Substitutions in a nanobody designed against a DUF5615 family PIN-like protein

The target, a DUF5615 family PIN-like protein from Pseudomonadota: MKFFFDNNLPPALAKALHALSEPTGHSASHLRDMFPAAIPDAEWIDALASESGWSIVTHDKLNKGLEREALRRAGLIVFFLDRGWSNHSFWDKAHNLVRWCPRIIDQSGGMRGGAAFKVPYNFSGKGQFEQVIL

The starting nanobody, numbered sequentially along its chain: QVQLVESGGGVVQAGGSLRLSCAASGSVSRIHASAWYRQAPGNVRRLVAAIYMRSGSTNYEDSVRGRFTISRDNAENTVSLQMNSLKPEDTAIYYCNVLASSRGPRTLFHSWGQGTQVTVSS

The predicted pose of the binder on its target:
């Protein structure tokens, strides 16, 4: 699986998750490493849709307006980090996202076609997502 | 897959103008973005201007805004950079870049030109 992180998470975190994921055949890439600066969200969504195998990890701000429509048309798998992720340090976010990573990978591997999920900040139980409609 | 050839570089006096062109050839499925980067001696390659194909919107480095204009001609598959009011600090190797996808196995890739030298003398 190929995971894409937008500017809502720092590039260093995407690099760390790439290193953790690579031995099992998964990768993570950051928007700043793939696209020219200031690319509009609809443009990079459309570009990712032109290639199979991408899953997007982003904040829920993208689930509205023209960006929501672009995500819906793209037919990709999207993981929205809910508002509970705000106001946490880099290391706290890194800790929780690393905990969520195996579940995110598992969810993506079992799917074909578009789907969207909300990821709560705290991991509890077996790591359940709320599926959302785009 | 996509080969890029830059042209239009050269030596010009400060205050002058140059127009760079970048011609794409080969098998092109879809271009998502076209851009110009530059690299001055001893420095890293930096974005100068980009144009995004879906929206037509543009982005410019602050130091060139108002002086440089990026444009694309889809019929001739070229991207151009009109550079006006040139300054000595604009001296660099200018590189064309496209972000494209292939047709067969759909894969995003960047393609780079070999670069064209621009030298602005005072």
């Amino acid at each position: 699986m190929k995971f894409f992180f937008d500017n809502n998470l720092p590039p260093a975190l995407a690099k760390a998750l790439h290193a953790l994921s690579e031995p099992t055949g998964h990768s993570a890439s950051h928007l700043r490493d793939m696209f020219p600066a200031a690319i509009p969200d609809a443009e990079w969504i459309d570009a990712l849709a032109s290639e199979s195998g991408w899953s997007i990890v982003t904040h829920d701000k993208l689930n509205k307006g023209l960006e929501r429509e672009a995500l819906r048309r793209a037919g990709l798998i999207v993981f929205f980090l809910d508002r509970g992720w705000s106001n946490h340090s880099f290391w706290d976010k890194a800790h929780n996202l690393v905990r969520w990573c195996p579940r995110i990978i598992d969810q993506s591997g079992g799917m074909r076609g578009g789907a969207a999920f909300k990821v709560p900040y705290n991991f509890s139980g077996k790591g359940q997502f709320e599926q959302v409609i785009l | 897959q996509v080969q890029l050839v830059e042209s239009g570089g050269g030596v010009v006096q400060a205050g002058g103008s140059l127009r760079l062109s970048c011609a794409a050839s080969g098998s092109v499925s879809r271009i998502h973005a076209s851009a110009w980067y530059r690299q001055a001696p001893g420095n890293v390659r930096r974005l100068v201007a980009a144009i995004y194909m879906r929206s037509g919107s543009t982005n410019y480095e602050d130091s060139v805004r108002g002086r440089f204009t990026i444009s694309r001609d889809n019929a001739e598959n070229t991207v151009s950079l009109q550079m006006n009011s040139l300054k000595p600090e604009d001296t660099a190797i200018y590189y064309c870049n496209v972000l494209a996808s292939s047709r067969g196995p759909r894969t995003l890739f960047h393609s780079w030109g070999q670069g064209t030298q621009v030298t602005v003398s005072s």

All structures and binding effects described here were predicted, and none was measured.

The first design, with threonine in place of Arg30 in CDR1 and glutamine in place of Arg106 in CDR3, was predicted to bind worse than its parent, the starting nanobody. Arg30 had formed a salt bridge with target Asp46, whereas the short, neutral threonine found no lasting partner. Gln106 still lay against target Ser50 and also reached Glu51, so the lost charge pair seemed the likelier cost.

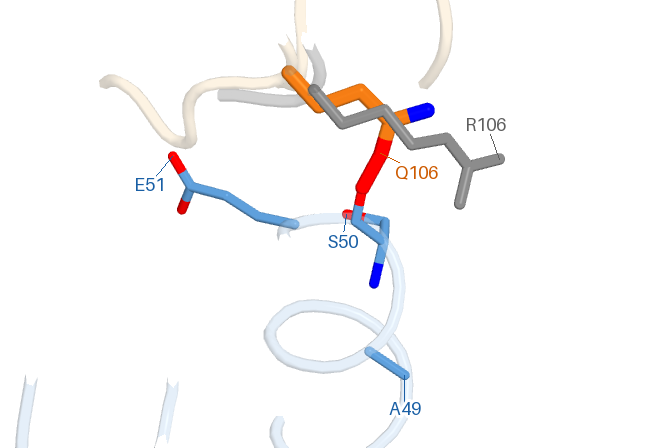
Glutamine in place of Arg106 beside target Ala49, Ser50 and Glu51, with the old side chain gray, the new one orange and target residues blue. Only one of the repeated predictions is pictured each time, with dashes for its possible hydrogen bonds; the text follows the consensus of the predictions, so the two can differ.

Prolines in place of Tyr52 in CDR2 and Ser101 in CDR3, with lysine in place of Arg106, sent computed binding sharply down. The complex could no longer be modelled reliably. Tyr52 had covered the target loop at Pro36 and Ala38 to Pro40, reached Glu43 and hydrogen-bonded to the Ala37 backbone. Proline offers neither that broad face nor a hydroxyl, and either proline might also have distorted its CDR.

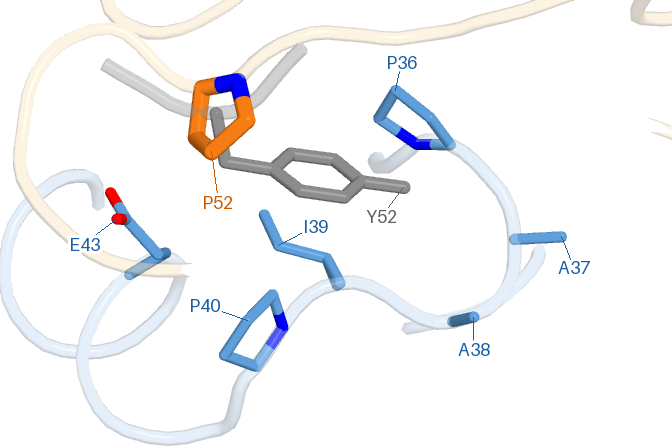
Proline in place of Tyr52, laid onto the parent's pose, with target Pro36 to Pro40 and Glu43.

Tyrosine in place of Arg106 and phenylalanine in place of His110, both in CDR3, were strongly disfavored by the calculation. No dependable binding mode emerged. His110 had hydrogen-bonded to the backbone of target Met34, which a phenylalanine side chain cannot do, though the new ring at 106 could equally have been responsible.

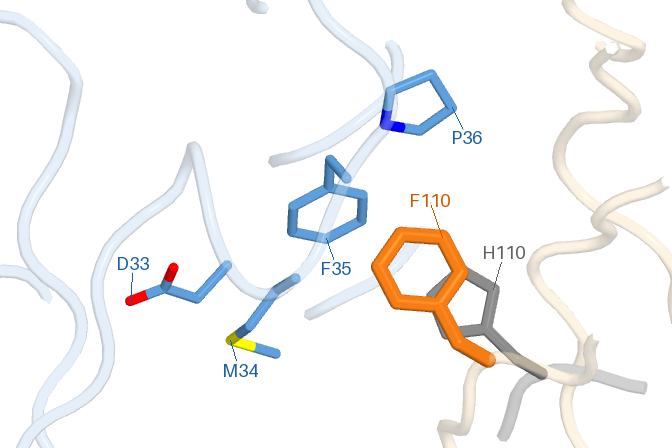
Phenylalanine in place of His110, with target Asp33 to Pro36.

A design with phenylalanine in place of Ala33, isoleucine in place of Tyr52 and lysine in place of Arg54 scored below the parent. Its placement on the target was uncertain. Ala33 in CDR1 had rested on target Pro36, where a ring may not have fitted, and Arg54 in CDR2 had paired with target Asp46. Lysine preserved that positive charge, but isoleucine gave up the aromatic surface of Tyr52.

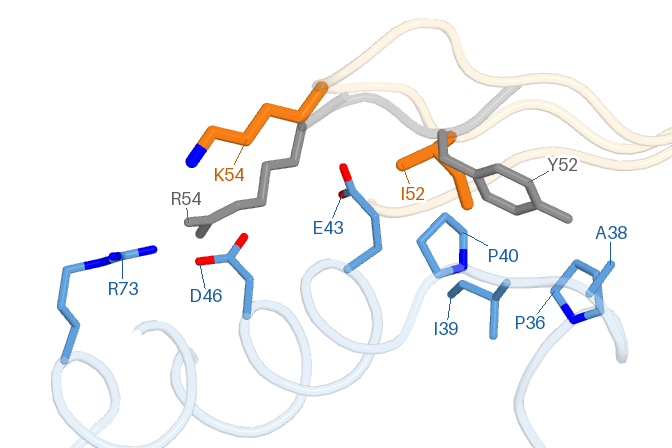
Isoleucine in place of Tyr52 and lysine in place of Arg54, with target residues including Pro40, Glu43 and Asp46.

Computed binding went up with valine in place of Leu99, serine in place of Thr107 and asparagine in place of His110, and this design became the parent. Val99 kept the hydrophobic contact with target Phe35, and Asn110 kept the hydrogen bond to the target's Met34 backbone. Ser107 made a backbone hydrogen bond to target Glu51, which threonine had only grazed, while binder Leu108 gained target Met34 and lost Ala47. The smaller side chains may together have let CDR3 settle more closely.

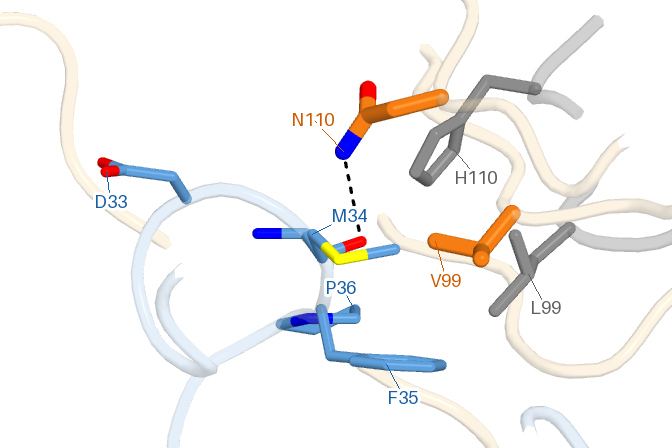
Valine in place of Leu99 and asparagine in place of His110, with target Asp33 to Pro36.

Isoleucine in place of Tyr52, combined with tyrosine in place of Arg106, was predicted to bind far worse. Again there was no trustworthy model of the complex. Arg106 had only brushed target Glu51 in this parent, whereas Tyr52 had lain across target Ile39, Pro40 and Glu43. Both substitutions had appeared in earlier disfavored designs, so either could have done the damage.

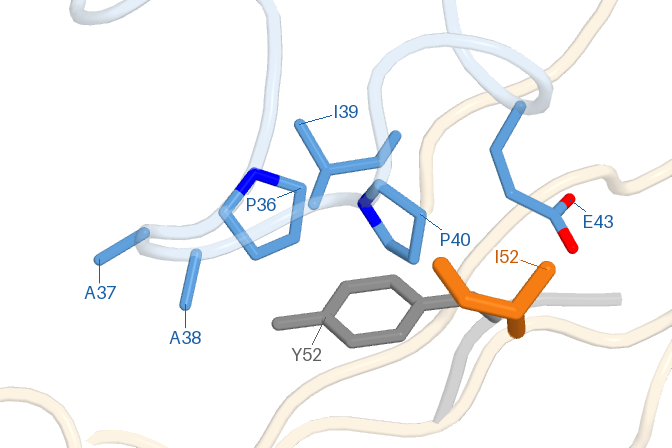
Isoleucine in place of Tyr52, laid onto the parent's pose, with target Pro36 to Pro40 and Glu43.

With tyrosine in place of Arg54, lysine in place of Ser57 and tyrosine in place of Ser107, computed binding stayed about level, and the parent was kept. Tyr54 surrendered the salt bridge to target Asp46 but spread over Ala42, Asp46, Leu66 and Ala70, retaining the backbone hydrogen bond to Glu43. Lys57 and Tyr107 hardly met the target. New packing may have offset the lost polar contacts.

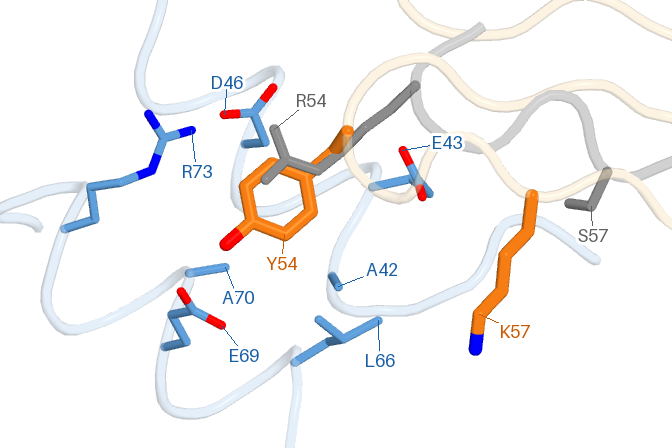
Tyrosine in place of Arg54 and lysine in place of Ser57, with target residues including Ala42, Asp46, Leu66 and Ala70.

Threonine in place of Ser101 and glycine in place of Arg106 were favored by the calculation, and both were carried forward. Ser101 had scarcely reached target Ser50, on a helix, but threonine both hydrogen-bonded to it and packed against it. Its added methyl may have supplied surface while steadying the hydroxyl. Glycine sacrificed little contact and might have eased the CDR3 turn, so neither could take sole credit.

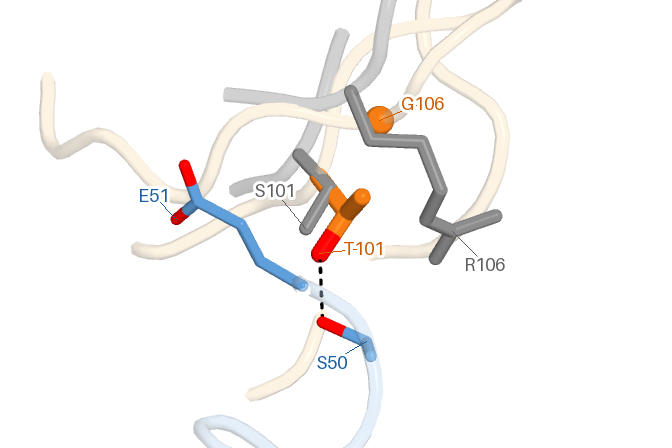
Glycine in place of Arg106 and threonine in place of Ser101, with target Ser50 and Glu51.

Threonine in place of Val99 and histidine in place of Asn110 made no real difference to predicted binding and were not retained. Asn110 had hydrogen-bonded to the backbone of target Asp33 and Met34. Histidine kept the Asp33 bond, while Thr99 picked up the Met34 bond and still packed on Phe35. The same backbone groups apparently accepted different partners.

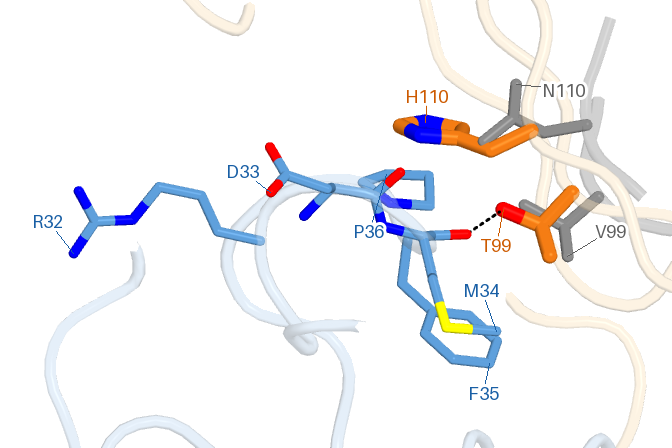
Histidine in place of Asn110 and threonine in place of Val99, with target Arg32 to Pro36.

Lysine in place of Gly106 and tyrosine in place of Ser107 scored about even with the parent, which stayed. Like the residues they replaced, both only skimmed the target around Ser50 and Glu51. The lysine formed no salt bridge with that glutamate, suggesting that a nearby opposite charge was not enough.

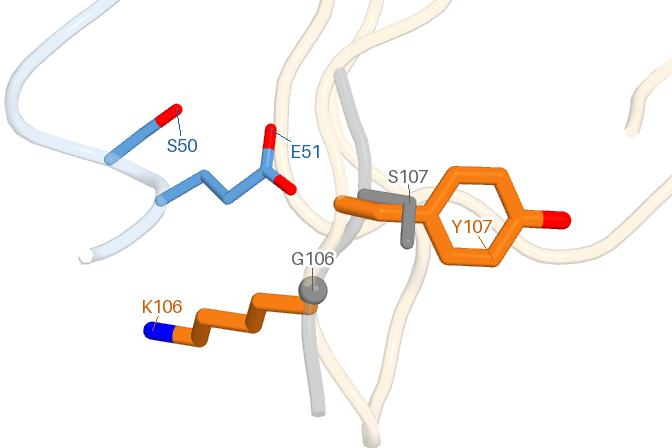
Lysine in place of Gly106 and tyrosine in place of Ser107, with target Ser50 and Glu51.

The pairing of isoleucine in place of Asn59 in CDR2 with tyrosine in place of Asn110 was computed to be very unfavorable. Ile59 touched target Ala38 as asparagine had. Tyr110 kept the hydrogen bond to target Asp33 but lost that to Met34, and binder Leu108 also left Met34. Together with the phenylalanine result, this suggested that a six-membered ring suited position 110 poorly, although neither was tested alone.

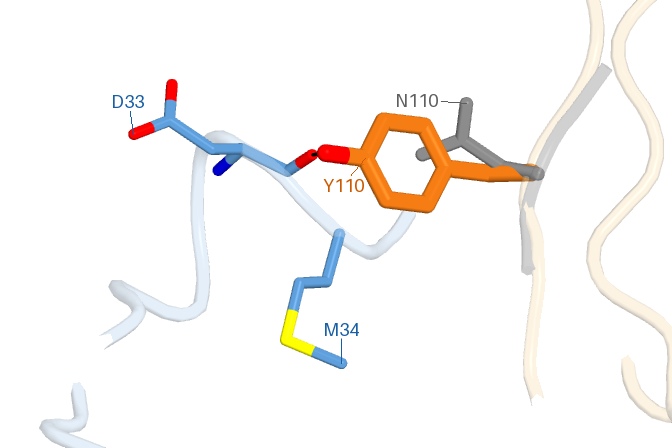
Tyrosine in place of Asn110, with target Asp33 and Met34.

Tryptophan in place of His32 in CDR1 and phenylalanine in place of Asn59 left computed binding essentially unchanged, and neither was adopted. His32 had packed on target Ala47 and hydrogen-bonded to Ser50. Tryptophan covered more of that helix, including Asp46, but the hydrogen bond and the salt bridge from binder Arg30 disappeared, perhaps cancelling the gain. Phe59 simply maintained contact with target Ala38.

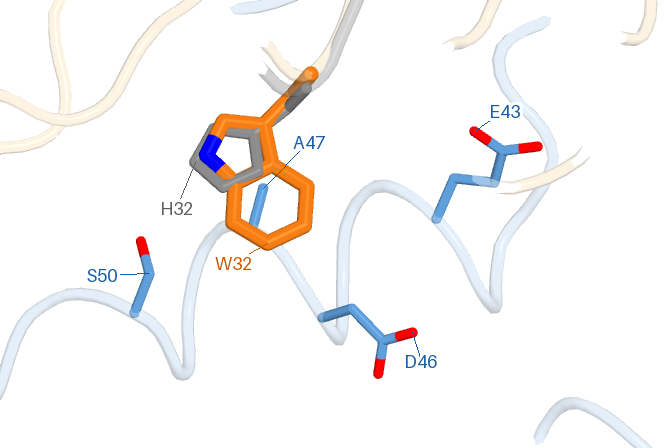
Tryptophan in place of His32, with target Glu43, Asp46, Ala47 and Ser50.

A design carrying methionine in place of Tyr52 and tyrosine in place of Gly106 scored far below the parent. It had no well-defined position on the target. Flexible methionine presumably could not reproduce the ring's fit against target Pro36, Ile39 and Pro40, and it lacked the hydroxyl. However, tyrosine at 106 had also accompanied a steep predicted loss while Tyr52 was intact, so both remained suspect.

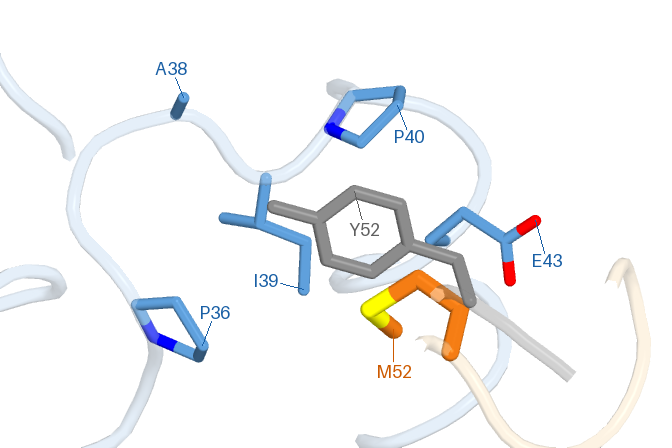
Methionine in place of Tyr52, with target Pro36, Ala38 to Pro40 and Glu43.

Tyrosine in place of Arg54, now with arginine in place of Ser57, was predicted to bind worse. Tyr54 replaced a close approach of like charges with a hydrogen bond to target Arg73, which looked helpful. But Arg57 made no persistent contact, and binder Tyr52 lost its hold on target Pro36 and its hydrogen bond to Ile39. Similar losses had been tolerated with Thr99 and His110, so the contacts did not clearly explain the drop.

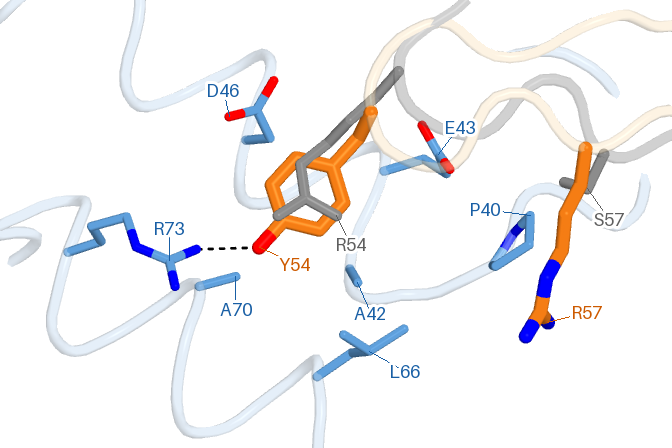
Tyrosine in place of Arg54 and arginine in place of Ser57, with target residues including Glu43, Asp46 and Arg73.

Valine in place of Ala33 and serine in place of Met53 in CDR2 were computed to be favorable, giving a new parent. Alanine had only grazed target Pro36, whereas valine packed on both Phe35 and Pro36, plausibly filling a small hydrophobic gap. Ser53 remained marginal, but neighboring Arg54 gained a salt bridge with target Glu43, met Ala42 and no longer crowded Arg73. Either substitution could have driven the improvement.

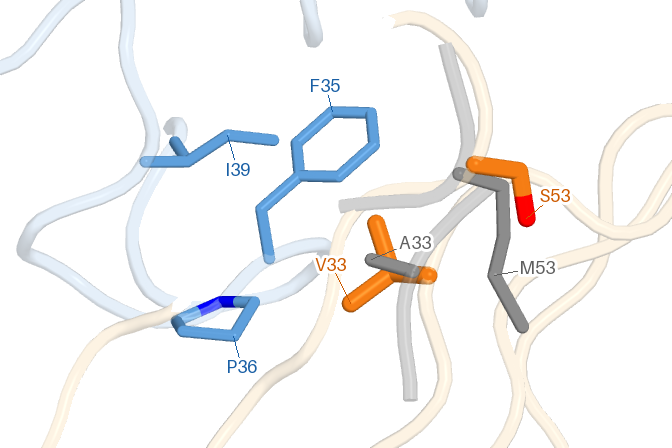
Valine in place of Ala33 and serine in place of Met53, with target Phe35, Pro36 and Ile39.

Methionine in place of Ser34 in CDR1 and valine in place of Phe109 in CDR3 scored much the same as the parent and were not kept. Neither position held a steady contact with the target before or after, which probably explained the indifference.

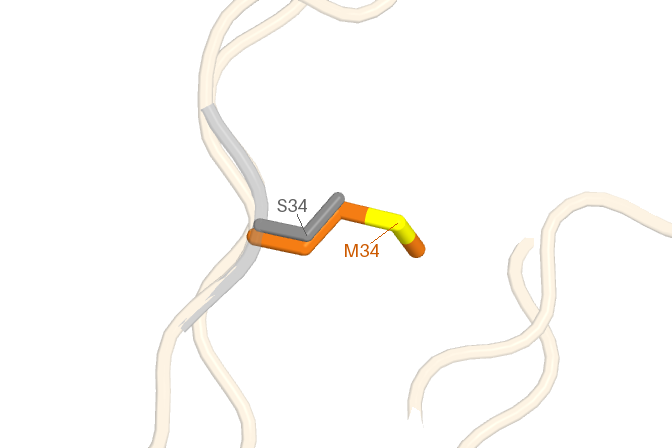
Methionine in place of the binder's Ser34, with no target residue near enough to draw.

The best design overall carried Val33, Ser53, Val99, Thr101, Gly106, Ser107 and Asn110. It was predicted to bind far better than the start, with a confidently modelled interface.

Its sequence: QVQLVESGGGVVQAGGSLRLSCAASGSVSRIHVSAWYRQAPGNVRRLVAAIYSRSGSTNYEDSVRGRFTISRDNAENTVSLQMNSLKPEDTAIYYCNVVATSRGPGSLFNSWGQGTQVTVSS

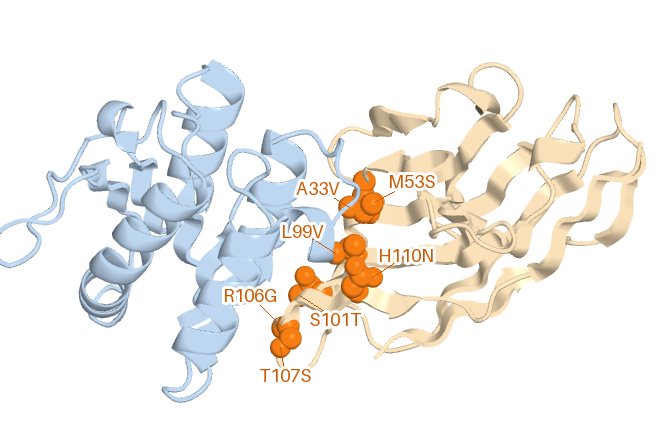
The whole final complex, with the target pale blue, the binder pale orange and side chains that differ from the start as orange spheres.

The predictions favored a binder that covered the target's Phe35 to Pro40 loop with hydrophobic surface: Tyr52 over Ile39 and Pro40, and compact valines at 33 and 99 against Phe35, with Val33 and framework Leu47 on Pro36. The adjoining helix suited charged and polar partners, with binder Arg30 at Asp46, Arg54 and Ser55 at Glu43, and His32 and Thr101 at Ser50. Binder Leu108 spanned target Met34, Ala47, Leu48 and Glu51, while position 110 suited asparagine or histidine, able to hydrogen-bond to the target backbone around Met34.

The calculations argued against replacing Tyr52, putting tyrosine at 106, or putting phenylalanine or tyrosine at 110, and larger side chains at 57, 59 and 107 brought no predicted gain. Because every substitution came with others, these preferences remained inferences from combinations.